The starting design is a 93-residue minibinder that rests its first and third helices against TsaE, a tRNA threonylcarbamoyladenosine biosynthesis protein from the Bacteroidota/Chlorobiota group.

Target sequence: MTEKLPVHTEEFIFDRLGLDDAARWLFDKCASHAVWLFDAPMGAGKTTLIRAIIRRLDAGAFLGSPTFSIVHEYEGREGEKIFHFDLYRLKRFEELADIGFDMYLDRGDLIFVEWPEKALPFLDDYCRIRLEIIDPQTRRLILEKPVS

Starting binder: DDDEDEEERRRKEQLMRLFKRLIRRFKKMLEEFERHFGNEDLLEKLREFYKKMLDQYKKMKKTDNLEEIIRVIREAIERFKAFMEEFRRERRR

Predicted starting complex, target first:
Amino acid sequence: MTEKLPVHTEEFIFDRLGLDDAARWLFDKCASHAVWLFDAPMGAGKTTLIRAIIRRLDAGAFLGSPTFSIVHEYEGREGEKIFHFDLYRLKRFEELADIGFDMYLDRGDLIFVEWPEKALPFLDDYCRIRLEIIDPQTRRLILEKPVS
Amino acid sequence: DDDEDEEERRRKEQLMRLFKRLIRRFKKMLEEFERHFGNEDLLEKLREFYKKMLDQYKKMKKTDNLEEIIRVIREAIERFKAFMEEFRRERRR
């Protein structure tokens, strides 16, 4: 959202063979934050990365990005509540009220949000994950999280 | 009509929860500004806006006008963004 508040920025470069390493890296860096925000252009591999993350959580079969359903729910091995949002189709912030977004934030142990722009005003403790295309086979993860 | 009234009540509840999150987020920013920044004029403006949001929250709890609640939250988001831009400019000076 803004550069005025302190944030830590870290980068990780990976290719398709390094996908599991990228997911592992994110867990090492972001585990203390329940909310993970994913910013990436269409086709950058955002969904593939989230699939790798959900696989590492041993949370069952990946259901894809919930572009039309808005949210997919998973349960981790220890009963963790994992919610994966795709807010691409939201037009205005008040639609978050219609889907009960706040209640998911209260219930969730881990929450992934694709296309988070409409939700940003209501979030104060998260890791922001940007995914950039370097070339057809290579991606850059850029991690921003609030300084504690 | 019972269903319609319950749906409006539920929607109001969800809007008010979002408003509370916005206020909490602003409070965190205000606390960080107090810790790291010495501009008393901007700090006073931030404190006054925080108090205004708390007052608006109380007023909106008393109304059933969802469009008014949405308008108040939208305006608060816009004011928050304006303060963040002013804060960014102050850091660069």
């Amino acid at each position: 959202m803004t550069e005025k508040l302190p944030v830590h920025t870290e980068e990780f470069i990976f290719d398709r063979l390094g996908l599991d390493d990228a997911a592992r890296w994110l867990f090492d860096k972001c585990a203390s934050h329940a909310v993970w925000l994913f910013d990436a252009p269409m086709g950058a591999g955002k969904t593939t990365l989230i699939r790798a993350i959900i696989r590492r959580l041993d949370a069952g079969a990946f259901l894809g990005s919930p572009t039309f359903s808005i949210v997919h729910e998973y349960e981790g091995r220890e009963g963790e509540k994992i919610f994966h949002f795709d807010l691409y189709r939201l037009k205005r912030f008040e639609e978050l009220a219609d889907i009960g977004f706040d209640m998911y934030l209260d219930r969730g142990d881990l929450i992934f949000v694709e296309w988070p722009e409409k939700a940003l005003p209501f979030l104060d403790d998260y890791c922001r994950i940007r995914l950039e295309i370097i070339d057809p086979q290579t991606r850059r993860l850029i991690l921003e999280k609030p300084v504690s | 009509d019972d269903d319609e009234d319950e749906e409006e009540r539920r929607r109001k509840e969800q809007l008010m929860r979002l408003f509370k999150r916005l206020i909490r987020r602003f409070k965190k920013m205000l606390e960080e500004f107090e810790r790291h920044f010495g501009n008393e004029d901007l700090l006073e403006k931030l404190r006054e806006f925080y108090k205004k949001m708390l007052d608006q929250y109380k007023k909106m709890k008393k109304t059933d006008n969802l469009e008014e609640i949405i308008r108040v939250i939208r305006e608060a988001i816009e004011r928050f963004k304006a303060f963040m831009e002013e804060f960014r400019r102050e850091r660069r000076r």

The binder's L15, L18 and L22 on helix 1, with I70, I73 and I77 on helix 3, cover a largely hydrophobic patch made of the target's F93, L96, A97, P121 and F122. Around it, basic binder residues pair with the target's E94, D98, D102, D106 and D124.

All structures and changes in binding here are computed predictions, not laboratory measurements. Each round alters the best design so far, called the reference, and is compared with it.

## Round 1

What does E90Q, which removes a charge from binder helix 3, do? It is computed to be neutral. Neither side chain makes lasting contact with the target, so there is probably little to gain or lose. The reference stays.

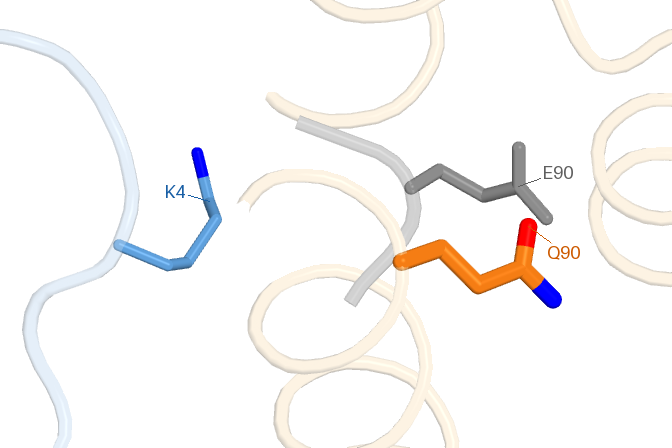
Binder substitution E90Q with target K4, showing the old side chain in gray, the new one in orange and the target in blue. Dashes in these pictures mark polar contacts in a single prediction; the text follows the consensus of the predictions, so the two can differ.

## Round 2

How does the binder take L18Y, R74Y and R88E together? The trio is computed to be strongly unfavorable and is dropped. Originally, L18 sits against target L96, A97 and F122, R74 pairs with E94, and R88 touches E3. The variant cannot be placed reliably on the target. Crowding at 18, a lost salt bridge and an acid near E3 are all possible causes.

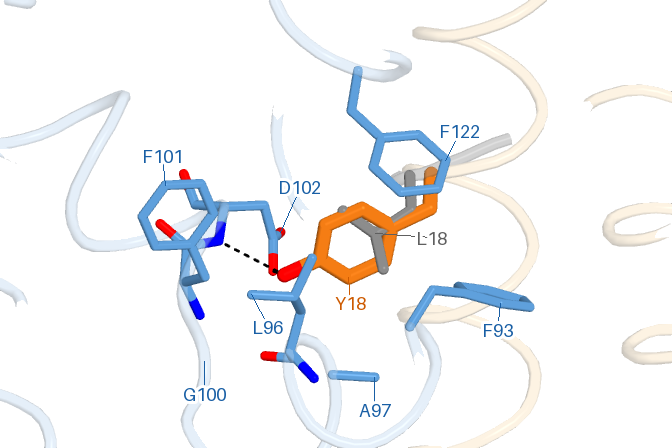
L18Y with target residues including L96, A97 and F122.

## Round 3

What about L18I, I73Y and E90Q? This variant underperforms badly in silico, has no dependable binding pose, and is discarded. Since E90Q alone is neutral, suspicion falls on the other two. Isoleucine branches closer to the backbone than leucine, while tyrosine brings bulk and a hydroxyl to where I73 meets target F93 and F122.

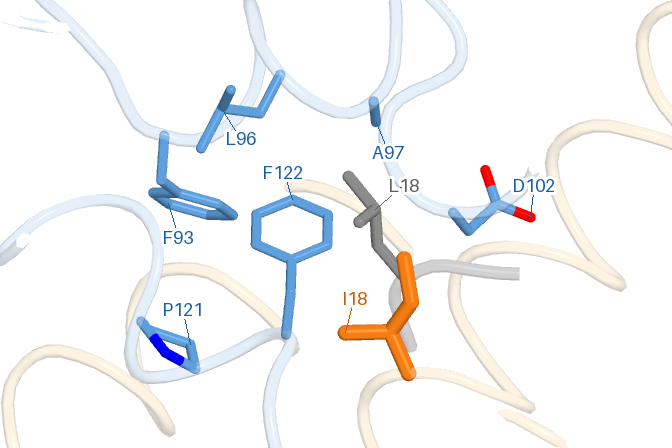
L18I with target F93, L96, A97 and F122.

## Round 4

Does I77L, on helix 3, matter? The prediction hardly moves, and the reference stands. Leucine reaches the same target residues, F93, P121 and F122, although binder I73 loses touch with F122. Either hydrophobic isomer seems to fit.

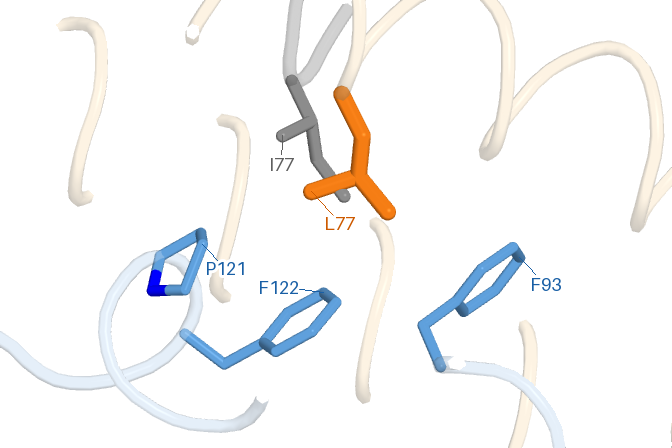
I77L with target F93, P121 and F122.

## Round 5

What follows from R11K and L15R on helix 1? They leave the design level in silico and are not kept. K11 only grazes target D98, R11's former partner. R15 takes up that salt bridge while still lying against E94 and A97, which may compensate.

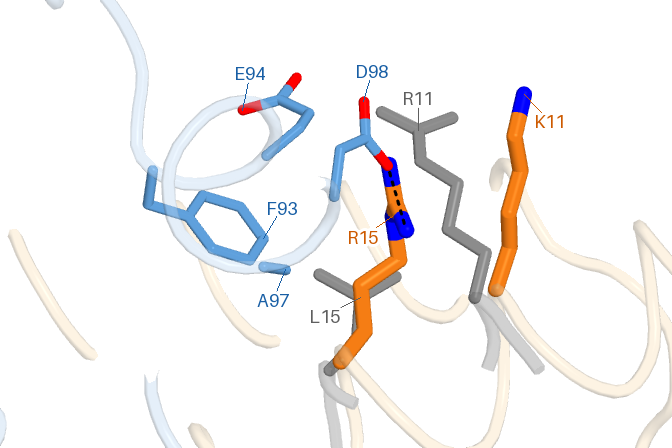
L15R and R11K with target E94, A97 and D98.

## Round 6

How do R17Y, L18K and L22Y fare? The set is computed to be highly unfavorable and is rejected. With no trustworthy pose, only the old contacts offer clues. R17 can no longer pair with target D102 and D106, a charge replaces L18 on the hydrophobic patch, and a large ring replaces L22 beside P121 and F122. Any of these could contribute.

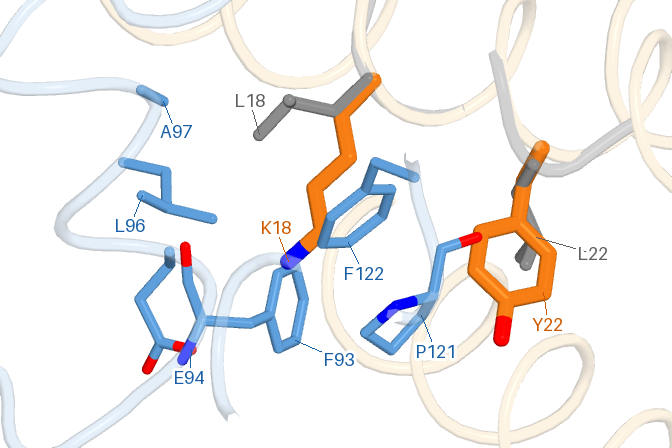
L18K and L22Y, overlaid on the earlier design's pose, with target L96, A97, P121 and F122.

## Round 7

What happens with Q14N and E32Y, far apart on helix 1? The pair outperforms in silico and becomes the reference. Q14 lies against target A97 and M103; the shorter asparagine keeps A97 and hydrogen-bonds to its backbone. Position 32 moves from target L5 to P6, and aromatic rings often pack well on proline. Either substitution could explain the gain.

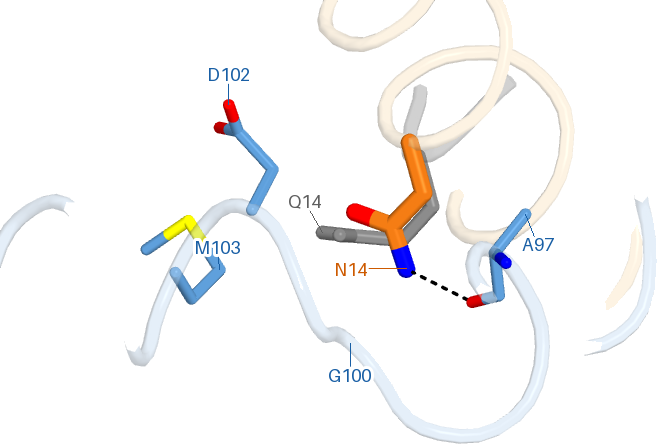
Q14N with target A97, D102 and M103.

## Round 8

Where do N14K and M29L take this design? They are computed to be unfavorable, so N14 and M29 remain. Lysine still touches target A97 but lacks the backbone hydrogen bond, and L29 loses methionine's contact with target L5. Binder R21 also lets go of D102. The separate costs are unknown.

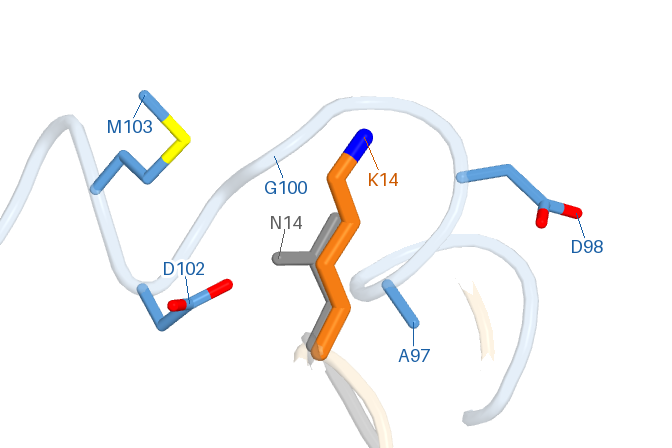
N14K with target A97, D98 and D102.

## Round 9

What is the effect of L15M, I77M and E85N? The combination underperforms in silico and is set aside. Both methionines retain their predecessors' partners, target E94 and A97 for 15, and F93, P121 and F122 for 77. N85 nearly loses target T2, which binder R88 picks up. These small shifts do not clearly explain the decline.

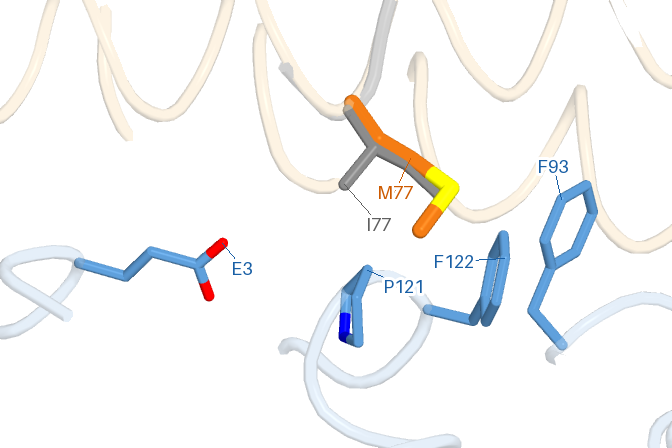
I77M with target F93, P121 and F122.

## Round 10

And R17F with R35S, both on helix 1? The computed effect is unfavorable, leaving the reference in place. Phenylalanine touches target D102 but cannot form arginine's salt bridges to D102 and D106. Serine loses R35's hydrogen bond to the backbone of target S148, and binder R21 parts from D102. Together, these polar losses may account for the result.

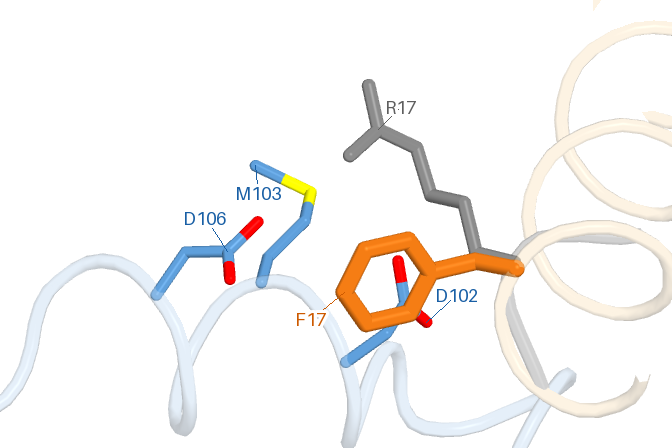
R17F with target D102, M103 and D106.

## Round 11

What does R11K do alone? It is computed to make little difference and is not adopted. Lysine preserves the salt bridge to target D98, suggesting that either positive side chain serves.

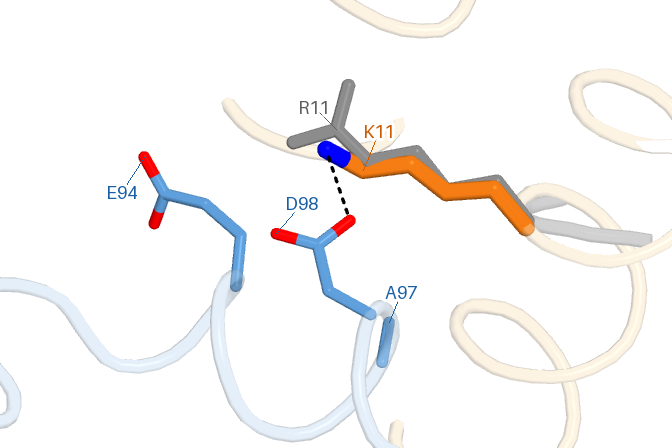
R11K with target E94, A97 and D98.

## Round 12

How does the design respond to R17E, K81S and R91K? It roughly ties in silico, and the reference holds. E17 trades salt bridges for a like charge beside target D102. S81 exchanges contact with target E3 for a hydrogen bond to M1's backbone, K91 loses a faint touch on P6, and binder R25 bonds to L123's backbone. Either gains offset losses or R17's salt bridges matter little.

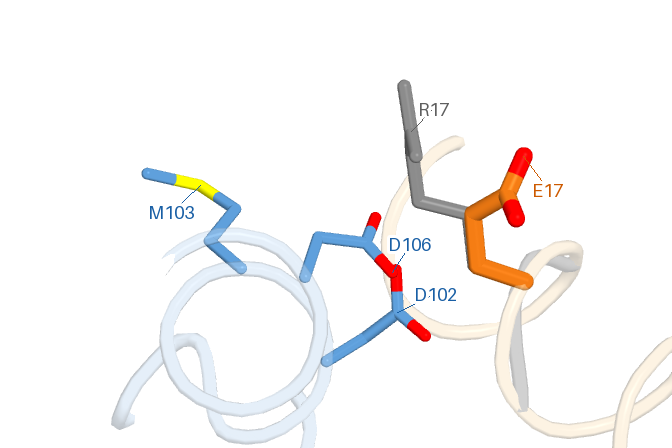
R17E with target D102, M103 and D106.

## Round 13

What comes of L22A, which trims a side chain on the hydrophobic patch? It is computed to be favorable and is carried forward. Alanine keeps target F122 but gives up P121, while binder R74 loses its salt bridge to E94 and M84 leaves E3. Lost contacts do not explain a gain; perhaps the smaller residue lets the helix settle more comfortably.

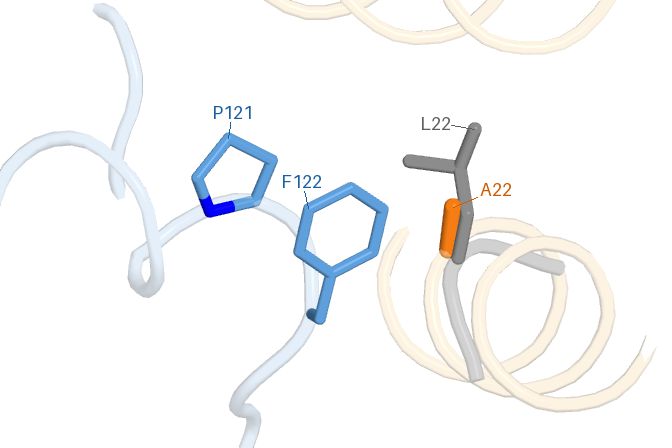
L22A with target P121 and F122.

## Round 14

What do R11K, N14S and R17N do together? They outperform in silico, giving a new reference. K11 keeps the salt bridge to target D98 and adds contact with A97. S14 gives up the bond to A97's backbone, and both it and N17 hydrogen-bond to target D102. Binder L18 now touches D102 as R21 releases it. Since R11K was neutral earlier, the short polar pair is the likelier source, though neither is tested alone.

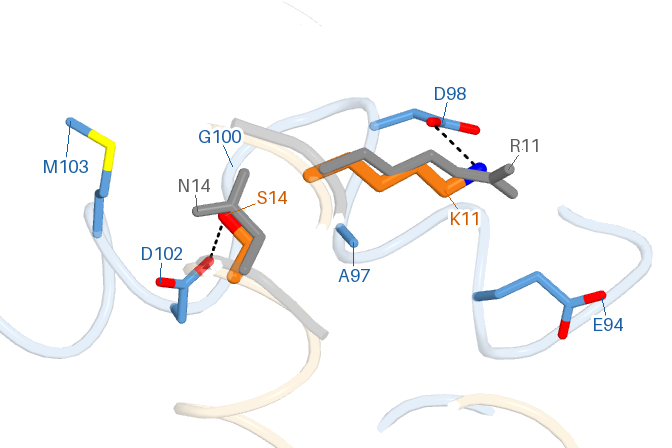
R11K and N14S with target A97, D98 and D102.

## Round 15

What changes with R25K and M84L? The computed outcome is about even, and neither is kept. On helix 1, position 25 shifts its hydrogen bonds from the backbone of target E3 and P121 to that of L120 and L123. On helix 3, L84 loses target P6. Other contacts with the target's N-terminus fade while binder R74 regains E94, so the changes may cancel.

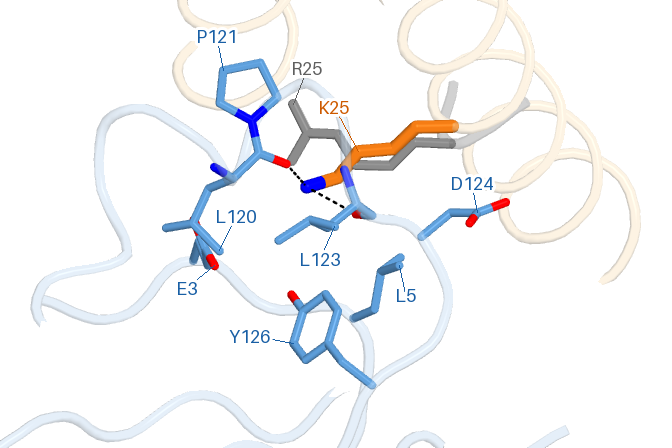
R25K with target E3, L120, P121, L123 and D124.

## What the predictions favor

The best design comes from round 14 and carries R11K, Q14S, R17N, L22A and E32Y. It far outperforms the start in silico, with a confidently predicted interface.

Final binder: DDDEDEEERRKKESLMNLFKRAIRRFKKMLEYFERHFGNEDLLEKLREFYKKMLDQYKKMKKTDNLEEIIRVIREAIERFKAFMEEFRRERRR

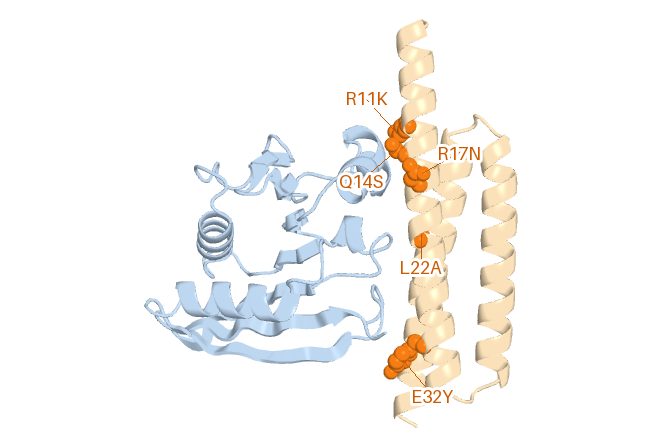
The final complex, with the target pale blue, the binder pale orange and side chains that differ from the start as orange spheres.

The predictions favor an aliphatic core over the target's F93, L96, A97, P121 and F122: binder L15, L18, I70, I73 and I77, with leucine tolerated at 77 and a small alanine preferred to leucine at 22.

At the acidic rim, the favored design has positive side chains at binder positions 11, 21 and 24, facing target D98, D106 and D124, and short hydrogen-bond donors at 14 and 17 for D102. Further along, binder R25 and R35 bond to the target's backbone, while Y32 lies on target P6 and V147.

Above all, avoid disturbing binder L18: every variant replacing it fares far worse in silico, though always with other substitutions present. With the same caveat, the predictions discourage tyrosine at 22, 73 or 74, aromatics at 17, lysine at 14, and methionines at 15 and 77.